Nanobody substitutions at the surface of a URI domain endonuclease

The target was a putative endonuclease from Bacteroidota containing a URI domain. The site combined residues from strands, neighboring helices and loops, offering a mix of hydrophobic and polar groups.

Target sequence: MFRPHYIYILRSQQDGTYYKGYTENYLRRLAEHNNGKSEFTSGKIPWELIYVEELPDIRSALIREKKLKKCKKEYFEWLVLQSSNVLNGNS

Starting nanobody: QVQLQESGGGLVQAGGSLRLSCAASGTLFYILTMGWYRQAPGKEREFVATIQSIGLAKYADSVKGRFTISRDNAKNTVYLQMNSLKPEDTAVYYCAVRVIGPGARPGGFDYWGQGTQVTVSS

Co-folded model of the target and the binder:
Amino acid sequence: MFRPHYIYILRSQQDGTYYKGYTENYLRRLAEHNNGKSEFTSGKIPWELIYVEELPDIRSALIREKKLKKCKKEYFEWLVLQSSNVLNGNS
Amino acid sequence: QVQLQESGGGLVQAGGSLRLSCAASGTLFYILTMGWYRQAPGKEREFVATIQSIGLAKYADSVKGRFTISRDNAKNTVYLQMNSLKPEDTAVYYCAVRVIGPGARPGGFDYWGQGTQVTVSS
Repeated sequence: MFRPHYIYILRSQQDGTYYKGYTENYLRRLAEHNNGKSEFTSGKIPWELIYVEELPDIRSALIREKKLKKCKKEYFEWLVLQSSNVLNGNS
Repeated sequence: QVQLQESGGGLVQAGGSLRLSCAASGTLFYILTMGWYRQAPGKEREFVATIQSIGLAKYADSVKGRFTISRDNAKNTVYLQMNSLKPEDTAVYYCAVRVIGPGARPGGFDYWGQGTQVTVSS
């Protein structure tokens, strides 16, 4: 029935590297990264979740993820402040 | 740049409670992690508790079960509820934050408050 589609951004506590990904469950995915279950992120644990955006379907989410992978860190510094960031919610 | 203002310290008898607050203000920034550290006279600053923007908290073993950290993201404020206070909890308590934005550094806390004194008498 309902399947959430999230794109997310992590920031490494080791060196400030950003990682961008897609998931249906961002809390579980964060834990997987911090448990070393991803080749690209295991070398820079621990990670912090800084941005989550919900998209209406998987195609939109994958397009958004691809765009995020081409962006520079200055864009992410602005992006985390935006209302699209699920982590900024009040309710 | 971020400014941190602690409040809620004071003198309390052993077994009592205090609630510390720390409000963050400043220009464009996103606060990832907020925390509390403390420093007793003649000792190094030590970790007390941290809380991530997603609500995941960590505690020093010496305060587990007695202290609770929480945050209000809308107000950029972190709280430390301190119950069952002991004389060894006497220290200056410092608020700290890790941010995204200019001036951020990897691995550590970027901004620190001036501290608030907590004194627990026997």

All structures were predicted, and every binding outcome was computed from them rather than measured. Numbering runs sequentially along each chain, without an antibody scheme. Each step altered the parent, meaning the best nanobody so far.

The first step was Arg98→Tyr/Gly101→Glu in CDR3. Arg98 had formed a salt bridge with target Glu48, while Gly101 grazed target Glu77. Predicted affinity was lower, and no reliable binding pose emerged. Removing a positive charge and adding a negative one probably suited these glutamates poorly.

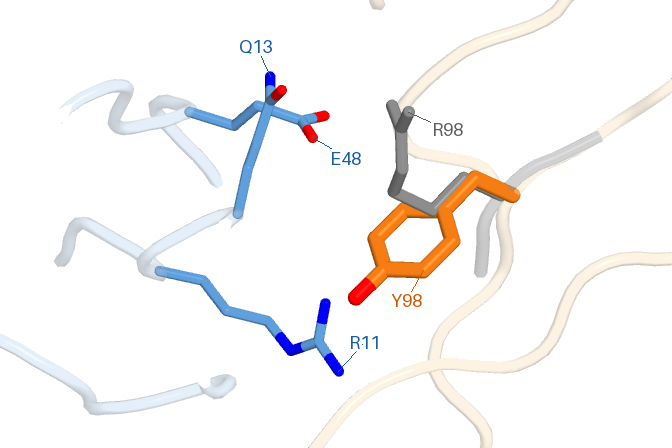
Arg98→Tyr is overlaid on the parent's pose near target Arg11, Gln13 and Glu48, with the old side chain gray, the new one orange and target residues blue. Dashes in these pictures mark polar contacts in a single prediction; only those that persist from model to model count as bonds in the text.

Next came Tyr30→Leu/Ile100→Trp. Tyr30 in CDR1 had rested on target Val80, and Ile100 in CDR3 on target Arg11, Ile50, Glu77 and Val80. The pair was predicted to be harmless but no improvement, so the parent stayed. Leu30 met target Leu87, while Trp100 additionally reached Tyr18 and Leu81 and hydrogen bonded to the Glu77 backbone. Binder Leu32 and Thr33 lost their hold on target Glu48, perhaps offsetting those gains.

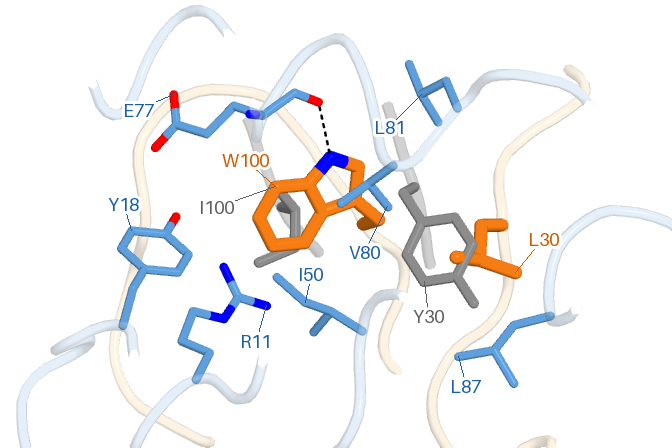
Tyr30→Leu/Ile100→Trp is shown with target Arg11, Tyr18, Ile50, Glu77, Val80, Leu81 and Leu87.

Ser53→Ile changed a CDR2 residue that only brushed target Leu49 and Leu87. This variant was predicted to bind more tightly and became the parent. Ile53 still touched those leucines lightly, but binder Tyr30 gained packing on target Leu81 and hydrogen bonds to Asn85 and Asn88. A hydrophobic side chain plausibly suited the leucines better and may have helped seat CDR1.

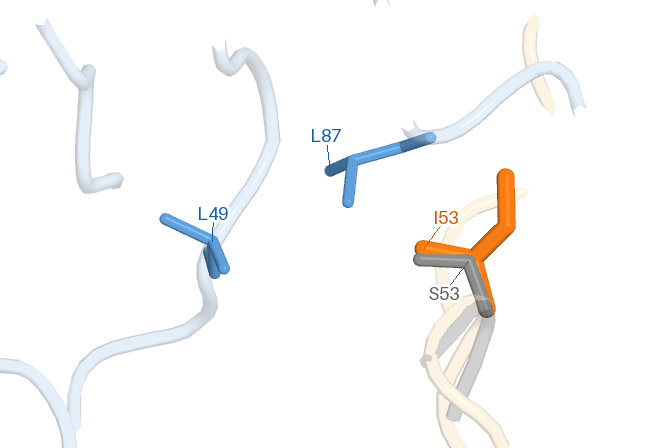
Ser53→Ile appears beside target Leu49 and Leu87.

Ile53→Ser/Ile100→Val restored the serine near the target's leucines and shortened the side chain lying against target Arg11, Ile50, Glu77 and Val80. The combination was computed to be unfavorable. Ser53 made no steady contact, Val100 no longer reached Arg11, and binder Tyr30 lost its hydrogen bonds. Reversing the previous gain could explain this, leaving valine's own effect uncertain.

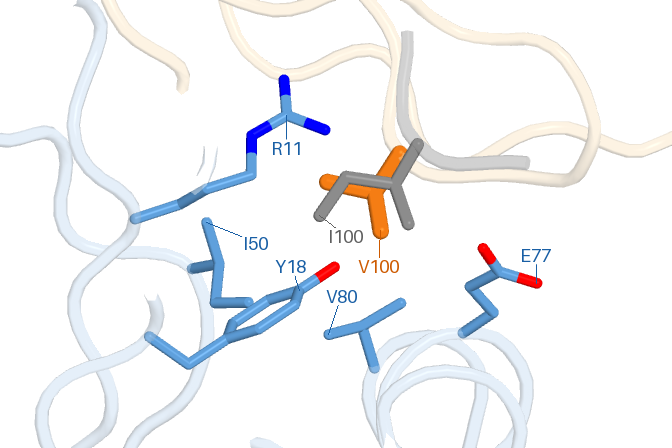
Ile100→Val is drawn among target Arg11, Tyr18, Ile50, Glu77 and Val80.

The following step was Tyr30→Ser/Gly107→Asp. Tyr30 had covered target Val80 and Leu81 and bonded to Asn85 and Asn88, while Gly107 in CDR3 shared a backbone hydrogen bond with target Gln13. Predicted affinity was far lower, with no dependable pose. Serine may have been too small to replace the ring, or aspartate may have disturbed the loop.

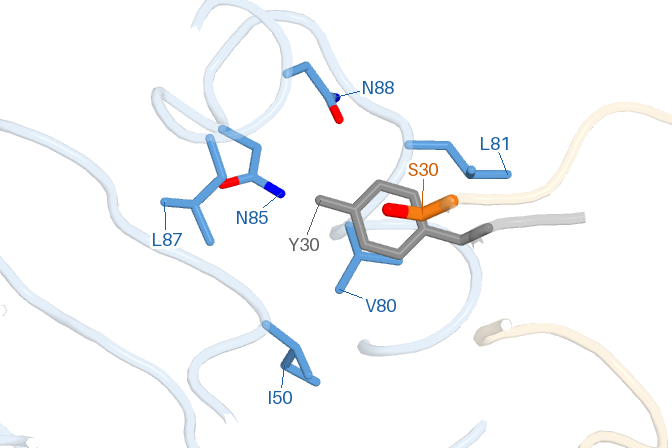
Tyr30→Ser is shown near target Val80, Leu81, Asn85 and Asn88.

Leu28→Phe/Pro106→Asn altered a CDR1 leucine that had no steady contact in this parent and a CDR3 proline lying against target Gln14, Asp15 and Gly16. Predicted affinity was about unchanged, and neither substitution was kept. Phe28 found no steady partner, and Asn106 retained only Asp15. Binder Gly107 lost its bond to target Gln13, but new contacts, including a bond from binder Thr33 to that glutamine, may have compensated.

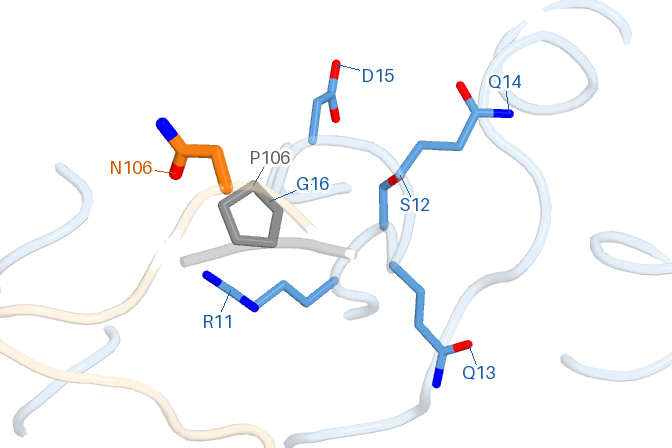
Pro106→Asn sits beside the target stretch from Arg11 to Gly16.

In Gln52→Tyr/Ile100→Asn, the CDR2 glutamine had skimmed target Leu30 and Glu48, and the isoleucine had occupied the patch around target Ile50 and Val80. The variant was predicted to bind much more weakly and could not be placed with confidence. Polar asparagine was probably a poor match for that patch, although the bulk of Tyr52 could also have mattered.

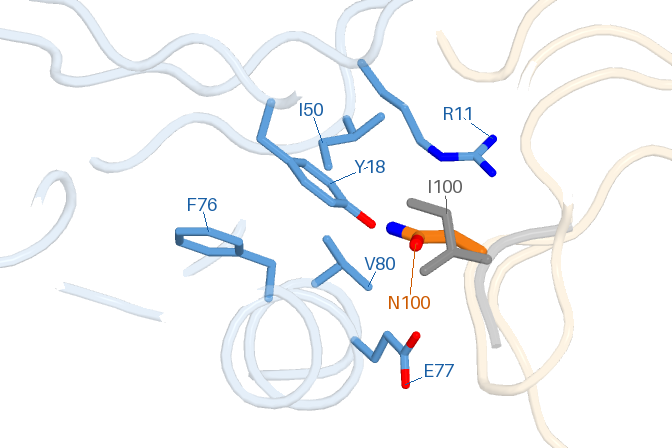
Ile100→Asn is overlaid on the parent's pose near target Arg11, Ile50, Glu77 and Val80.

Leu32→Lys/Pro106→Val replaced a CDR1 leucine nestled against target Glu48 and Ile50, along with the proline on the target's Gln14 to Gly16 loop. This was predicted to be very harmful, and the pose became uncertain. Despite the nearby glutamate, lysine may have put charge too close to Ile50, while losing proline may have loosened CDR3.

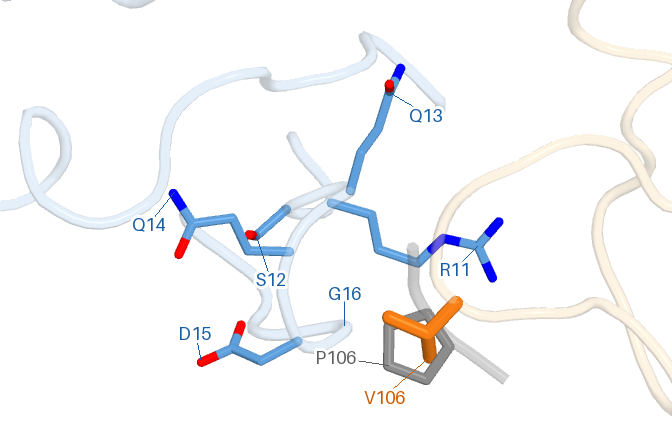
Pro106→Val appears with target residues Arg11 through Gly16.

Thr33→Lys/Gly107→Ser involved the CDR1 threonine bonded to target Glu48 and the glycine bonded to target Gln13. The pair was computed to be unfavorable. Lys33 did form a salt bridge with Glu48, but Ser107 merely leaned on Gln13 without the backbone bond, and binder Arg98 came close to the similarly charged target Arg11. Those costs may have outweighed the new bridge.

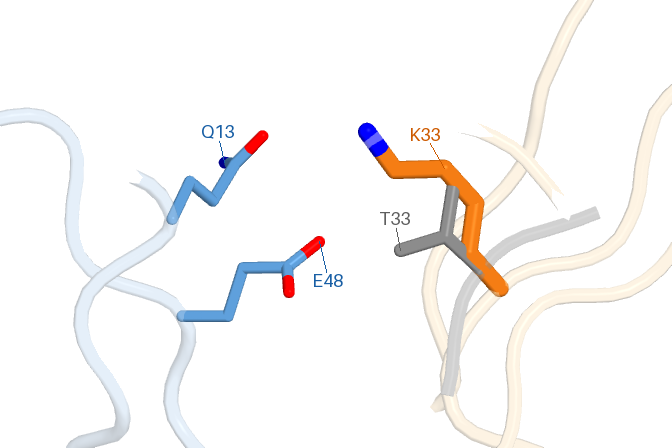
Thr33→Lys is drawn with target Gln13 and Glu48.

Tyr30→Phe/Ile53→Leu removed the hydroxyl from the tyrosine bonded to target Asn85 and Asn88 and reshaped the side chain grazing target Leu49 and Leu87. It was predicted to be harmless, without displacing the parent. Phe30 lost the hydrogen bonds but stayed on target Val80 and Leu81, and Leu53 settled against Leu87. This suggested that the ring mattered more than its hydroxyl.

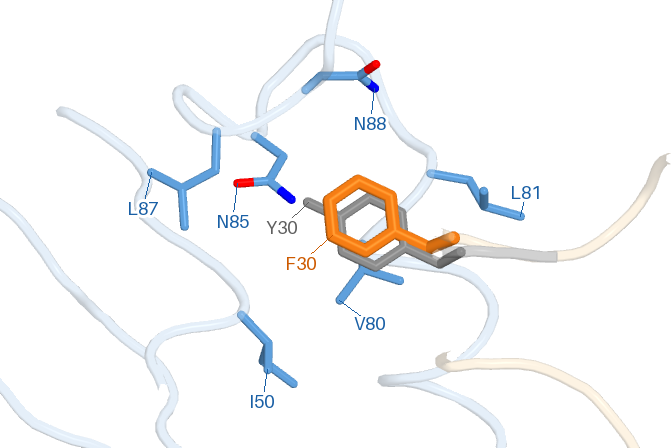
Tyr30→Phe is shown against target Val80, Leu81, Asn85 and Asn88.

Tyr30→Thr/Gly107→Ile exchanged the ring on target Val80 and Leu81 and the glycine paired with target Gln13. Binding was predicted to be far weaker, and no trustworthy pose remained. Threonine offers less packing surface, and isoleucine restricts the backbone far more than glycine, so either could have been responsible.

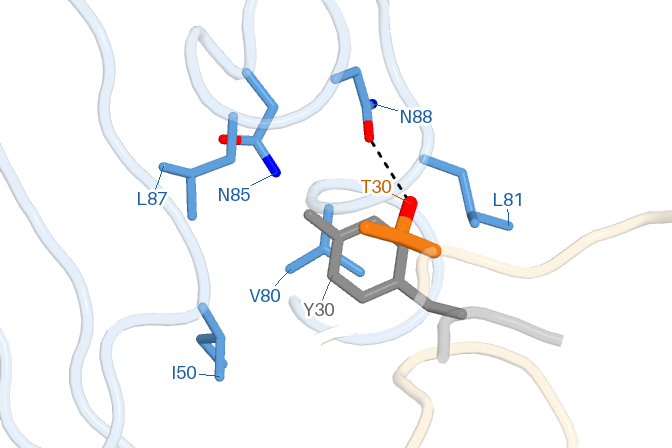
Tyr30→Thr appears near target Val80, Leu81, Asn85 and Asn88.

Tyr30→Asn/Leu32→Ile changed the same ring together with the leucine on target Glu48 and Ile50. The result was computed to be strongly unfavorable, with no reliable placement. Since binder Gly107 was intact this time, the case for a large hydrophobic residue at position 30 grew, though the different branching of Ile32 could have contributed.

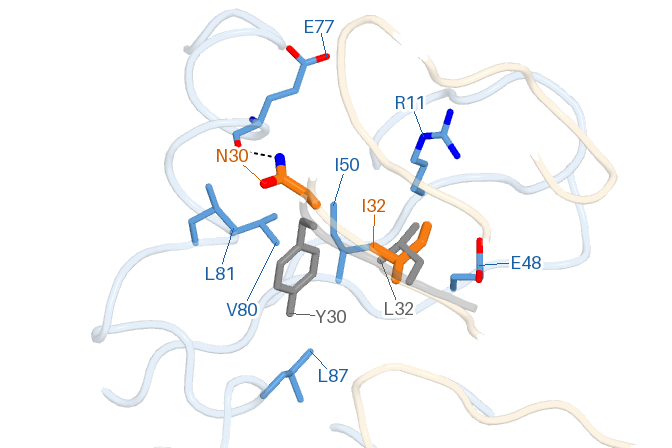
Tyr30→Asn/Leu32→Ile is drawn with target Glu48, Ile50, Val80 and Leu81.

Leu28→Phe/Gln52→Lys replaced the leucine lacking a steady partner and the glutamine at the edge of target Leu30 and Glu48. Predicted affinity was much lower, and the complex could not be modelled confidently. Phe28 had been tolerated in an earlier pair, so suspicion fell on Lys52, but the contacts did not explain why.

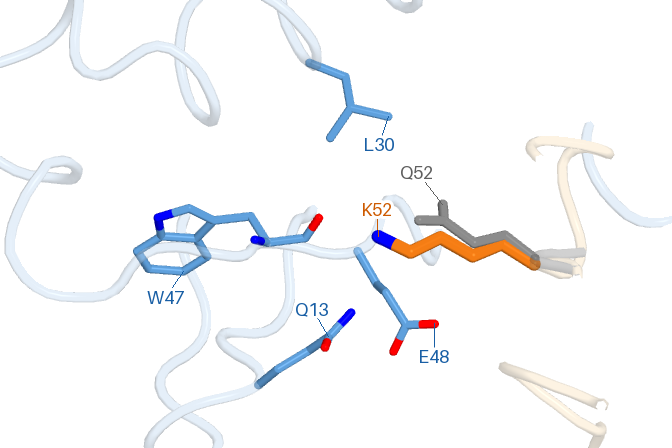
Gln52→Lys is overlaid on the parent's pose beside target Gln13, Leu30, Trp47 and Glu48.

Tyr30→Phe/Arg105→Ser altered the tyrosine bonded to the target's asparagines and a CDR3 arginine in glancing contact with target Arg11. The pair was predicted to be helpful and was carried forward. Phe30 lay against target Val80, Leu81 and Asn88, Ser105 stayed marginal, and binder Ile53 and Ile54 settled onto target Leu87 and Leu27, respectively. Removing a positive charge near Arg11 may have eased repulsion, although binder Arg98 now approached it and neither substitution was tested alone.

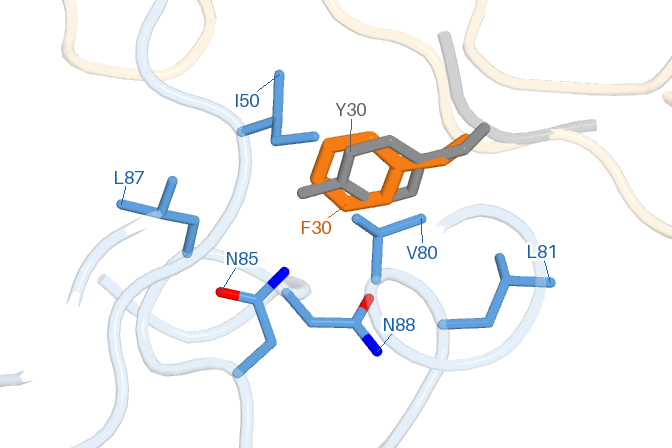
Tyr30→Phe is shown among target Ile50, Val80, Leu81, Leu87 and Asn88.

Ile53→Ser, on its own, took away the side chain now resting on target Leu87. The variant was predicted to bind more weakly. Ser53 only brushed target Leu49 and Leu87, and binder Phe30 slipped off target Leu81. This mirrored the earlier single substitution, supporting the idea that hydrophobic bulk here also helped position CDR1.

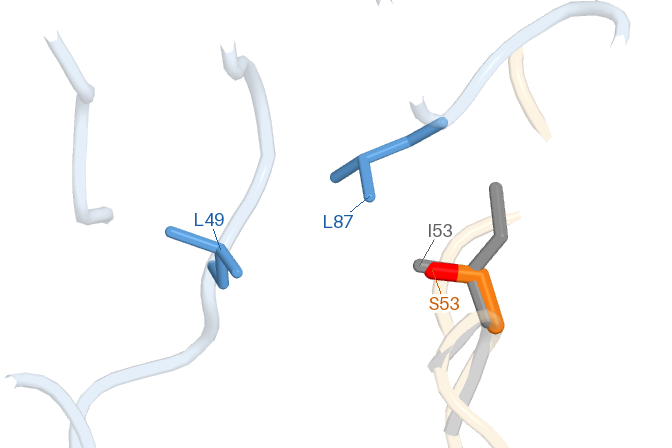
Ile53→Ser appears next to target Leu49 and Leu87.

In Ile100→Tyr/Pro106→Asn, the isoleucine had touched target Arg11, Ile50, Glu77 and Val80, and the proline target Gln13, Asp15 and Gly16. The step was predicted to be harmful. Tyr100 added contacts with target Tyr18 and Phe76, and Asn106 bonded to Arg11. However, binder Thr33, Val99 and Gly107 lost their hydrogen bonds to target Glu48, Arg11 and Gln13, respectively, suggesting that the new contacts came at the expense of the surrounding fit.

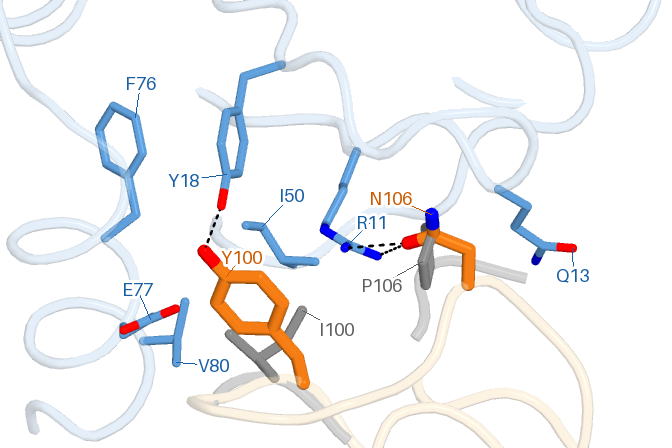
Ile100→Tyr/Pro106→Asn is drawn with target Arg11, Gln13, Tyr18, Ile50 and Phe76.

Phe29→Tyr/Leu32→His lay within CDR1, where Phe29 had grazed target Leu81 and Leu32 had pressed against target Glu48 and Ile50. Predicted affinity was higher, making this the parent. Tyr29 remained peripheral, while His32 preserved the packing and added hydrogen bonds to Glu48 and the backbone of target Leu49. Histidine therefore seemed the likelier contributor, though it was not tested alone and binder Thr33 lost its own bond to Glu48.

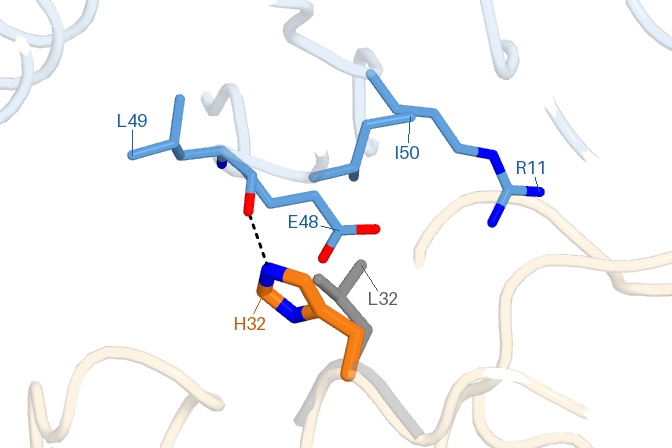
Leu32→His is shown with target Arg11, Glu48, Leu49 and Ile50.

Phe30→Tyr/His32→Pro changed the ring on target Val80 and the histidine bonded to target Glu48 and Leu49. It was computed to be unfavorable. Tyr30 gained hydrogen bonds to target Asn85 and the Ile50 backbone, but Pro32 offered only packing, and binder Gly107 lost its bond to target Gln13. Proline's inability to donate hydrogen bonds was a plausible cause.

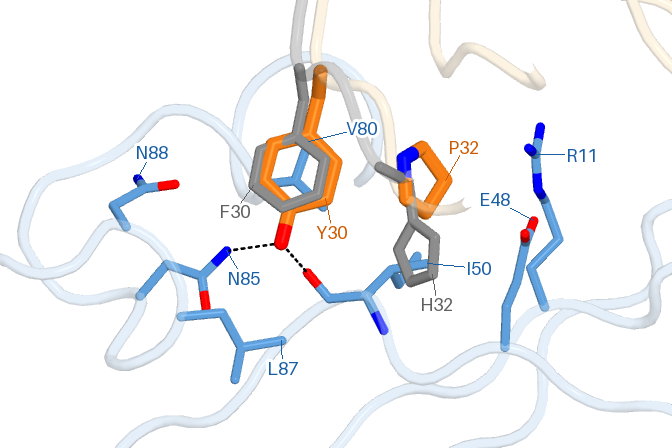
Phe30→Tyr/His32→Pro appears with target Glu48, Ile50, Val80 and Asn85.

Ile53→Ser/Ala104→Trp replaced the isoleucine on target Leu87 and a CDR3 alanine just reaching target Arg11. The variant was predicted to bind far more weakly and had no dependable pose. Ser53 alone had cost less in an earlier parent, so crowding by tryptophan may have added to the loss.

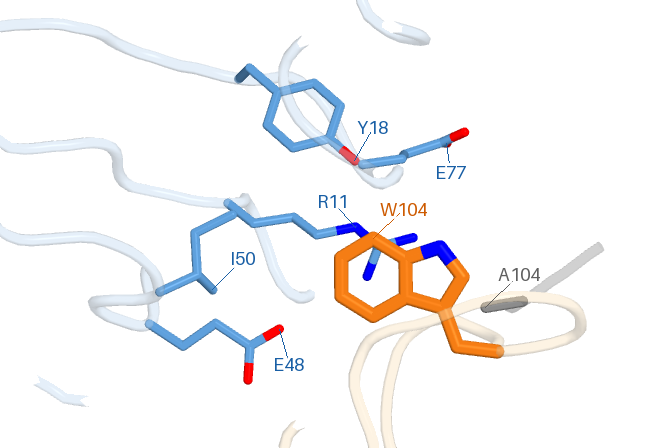
Ala104→Trp is drawn near target Arg11, Tyr18, Glu48, Ile50 and Glu77.

The best design overall carried Phe29→Tyr/Tyr30→Phe/Leu32→His/Ser53→Ile/Arg105→Ser. It had a confidently modelled interface and was predicted to bind far more tightly than the starting nanobody.

Final nanobody: QVQLQESGGGLVQAGGSLRLSCAASGTLYFIHTMGWYRQAPGKEREFVATIQIIGLAKYADSVKGRFTISRDNAKNTVYLQMNSLKPEDTAVYYCAVRVIGPGASPGGFDYWGQGTQVTVSS

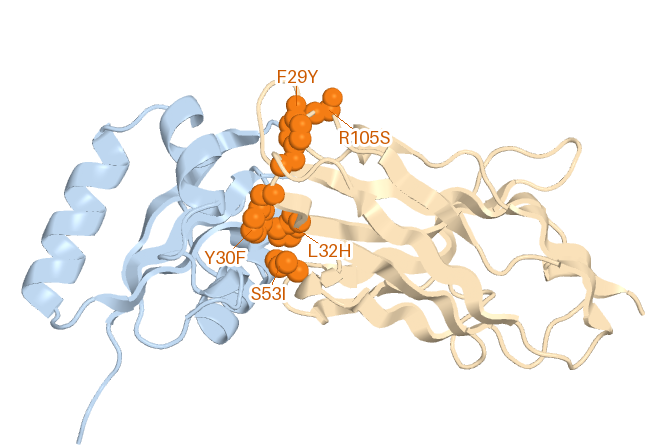
The final complex shows the target in pale blue and the nanobody in pale orange, with side chains that differ from the start as orange spheres.

For this target, the predictions favored hydrophobic anchors on the binder: a ring at position 30 over target Val80, isoleucine at 53 against target Leu87, and isoleucine at 100 on target Ile50 and Val80. Around target Glu48, they favored Arg98 for its opposite charge and His32 for combining packing with hydrogen bonds. Along the target's Gln13 to Gly16 loop, the best design kept Pro106 and Gly107, with a small neutral residue at 105 near target Arg11.

The clearest thing to avoid was serine at binder position 53. Paired substitutions also argued, less decisively, against small polar residues at 30 or 100, lysine or proline at 32, bulky replacements at 52 or 104, and giving up Arg98 or Gly107. Extra contacts alone did not reliably raise predicted affinity, especially when existing backbone hydrogen bonds were lost.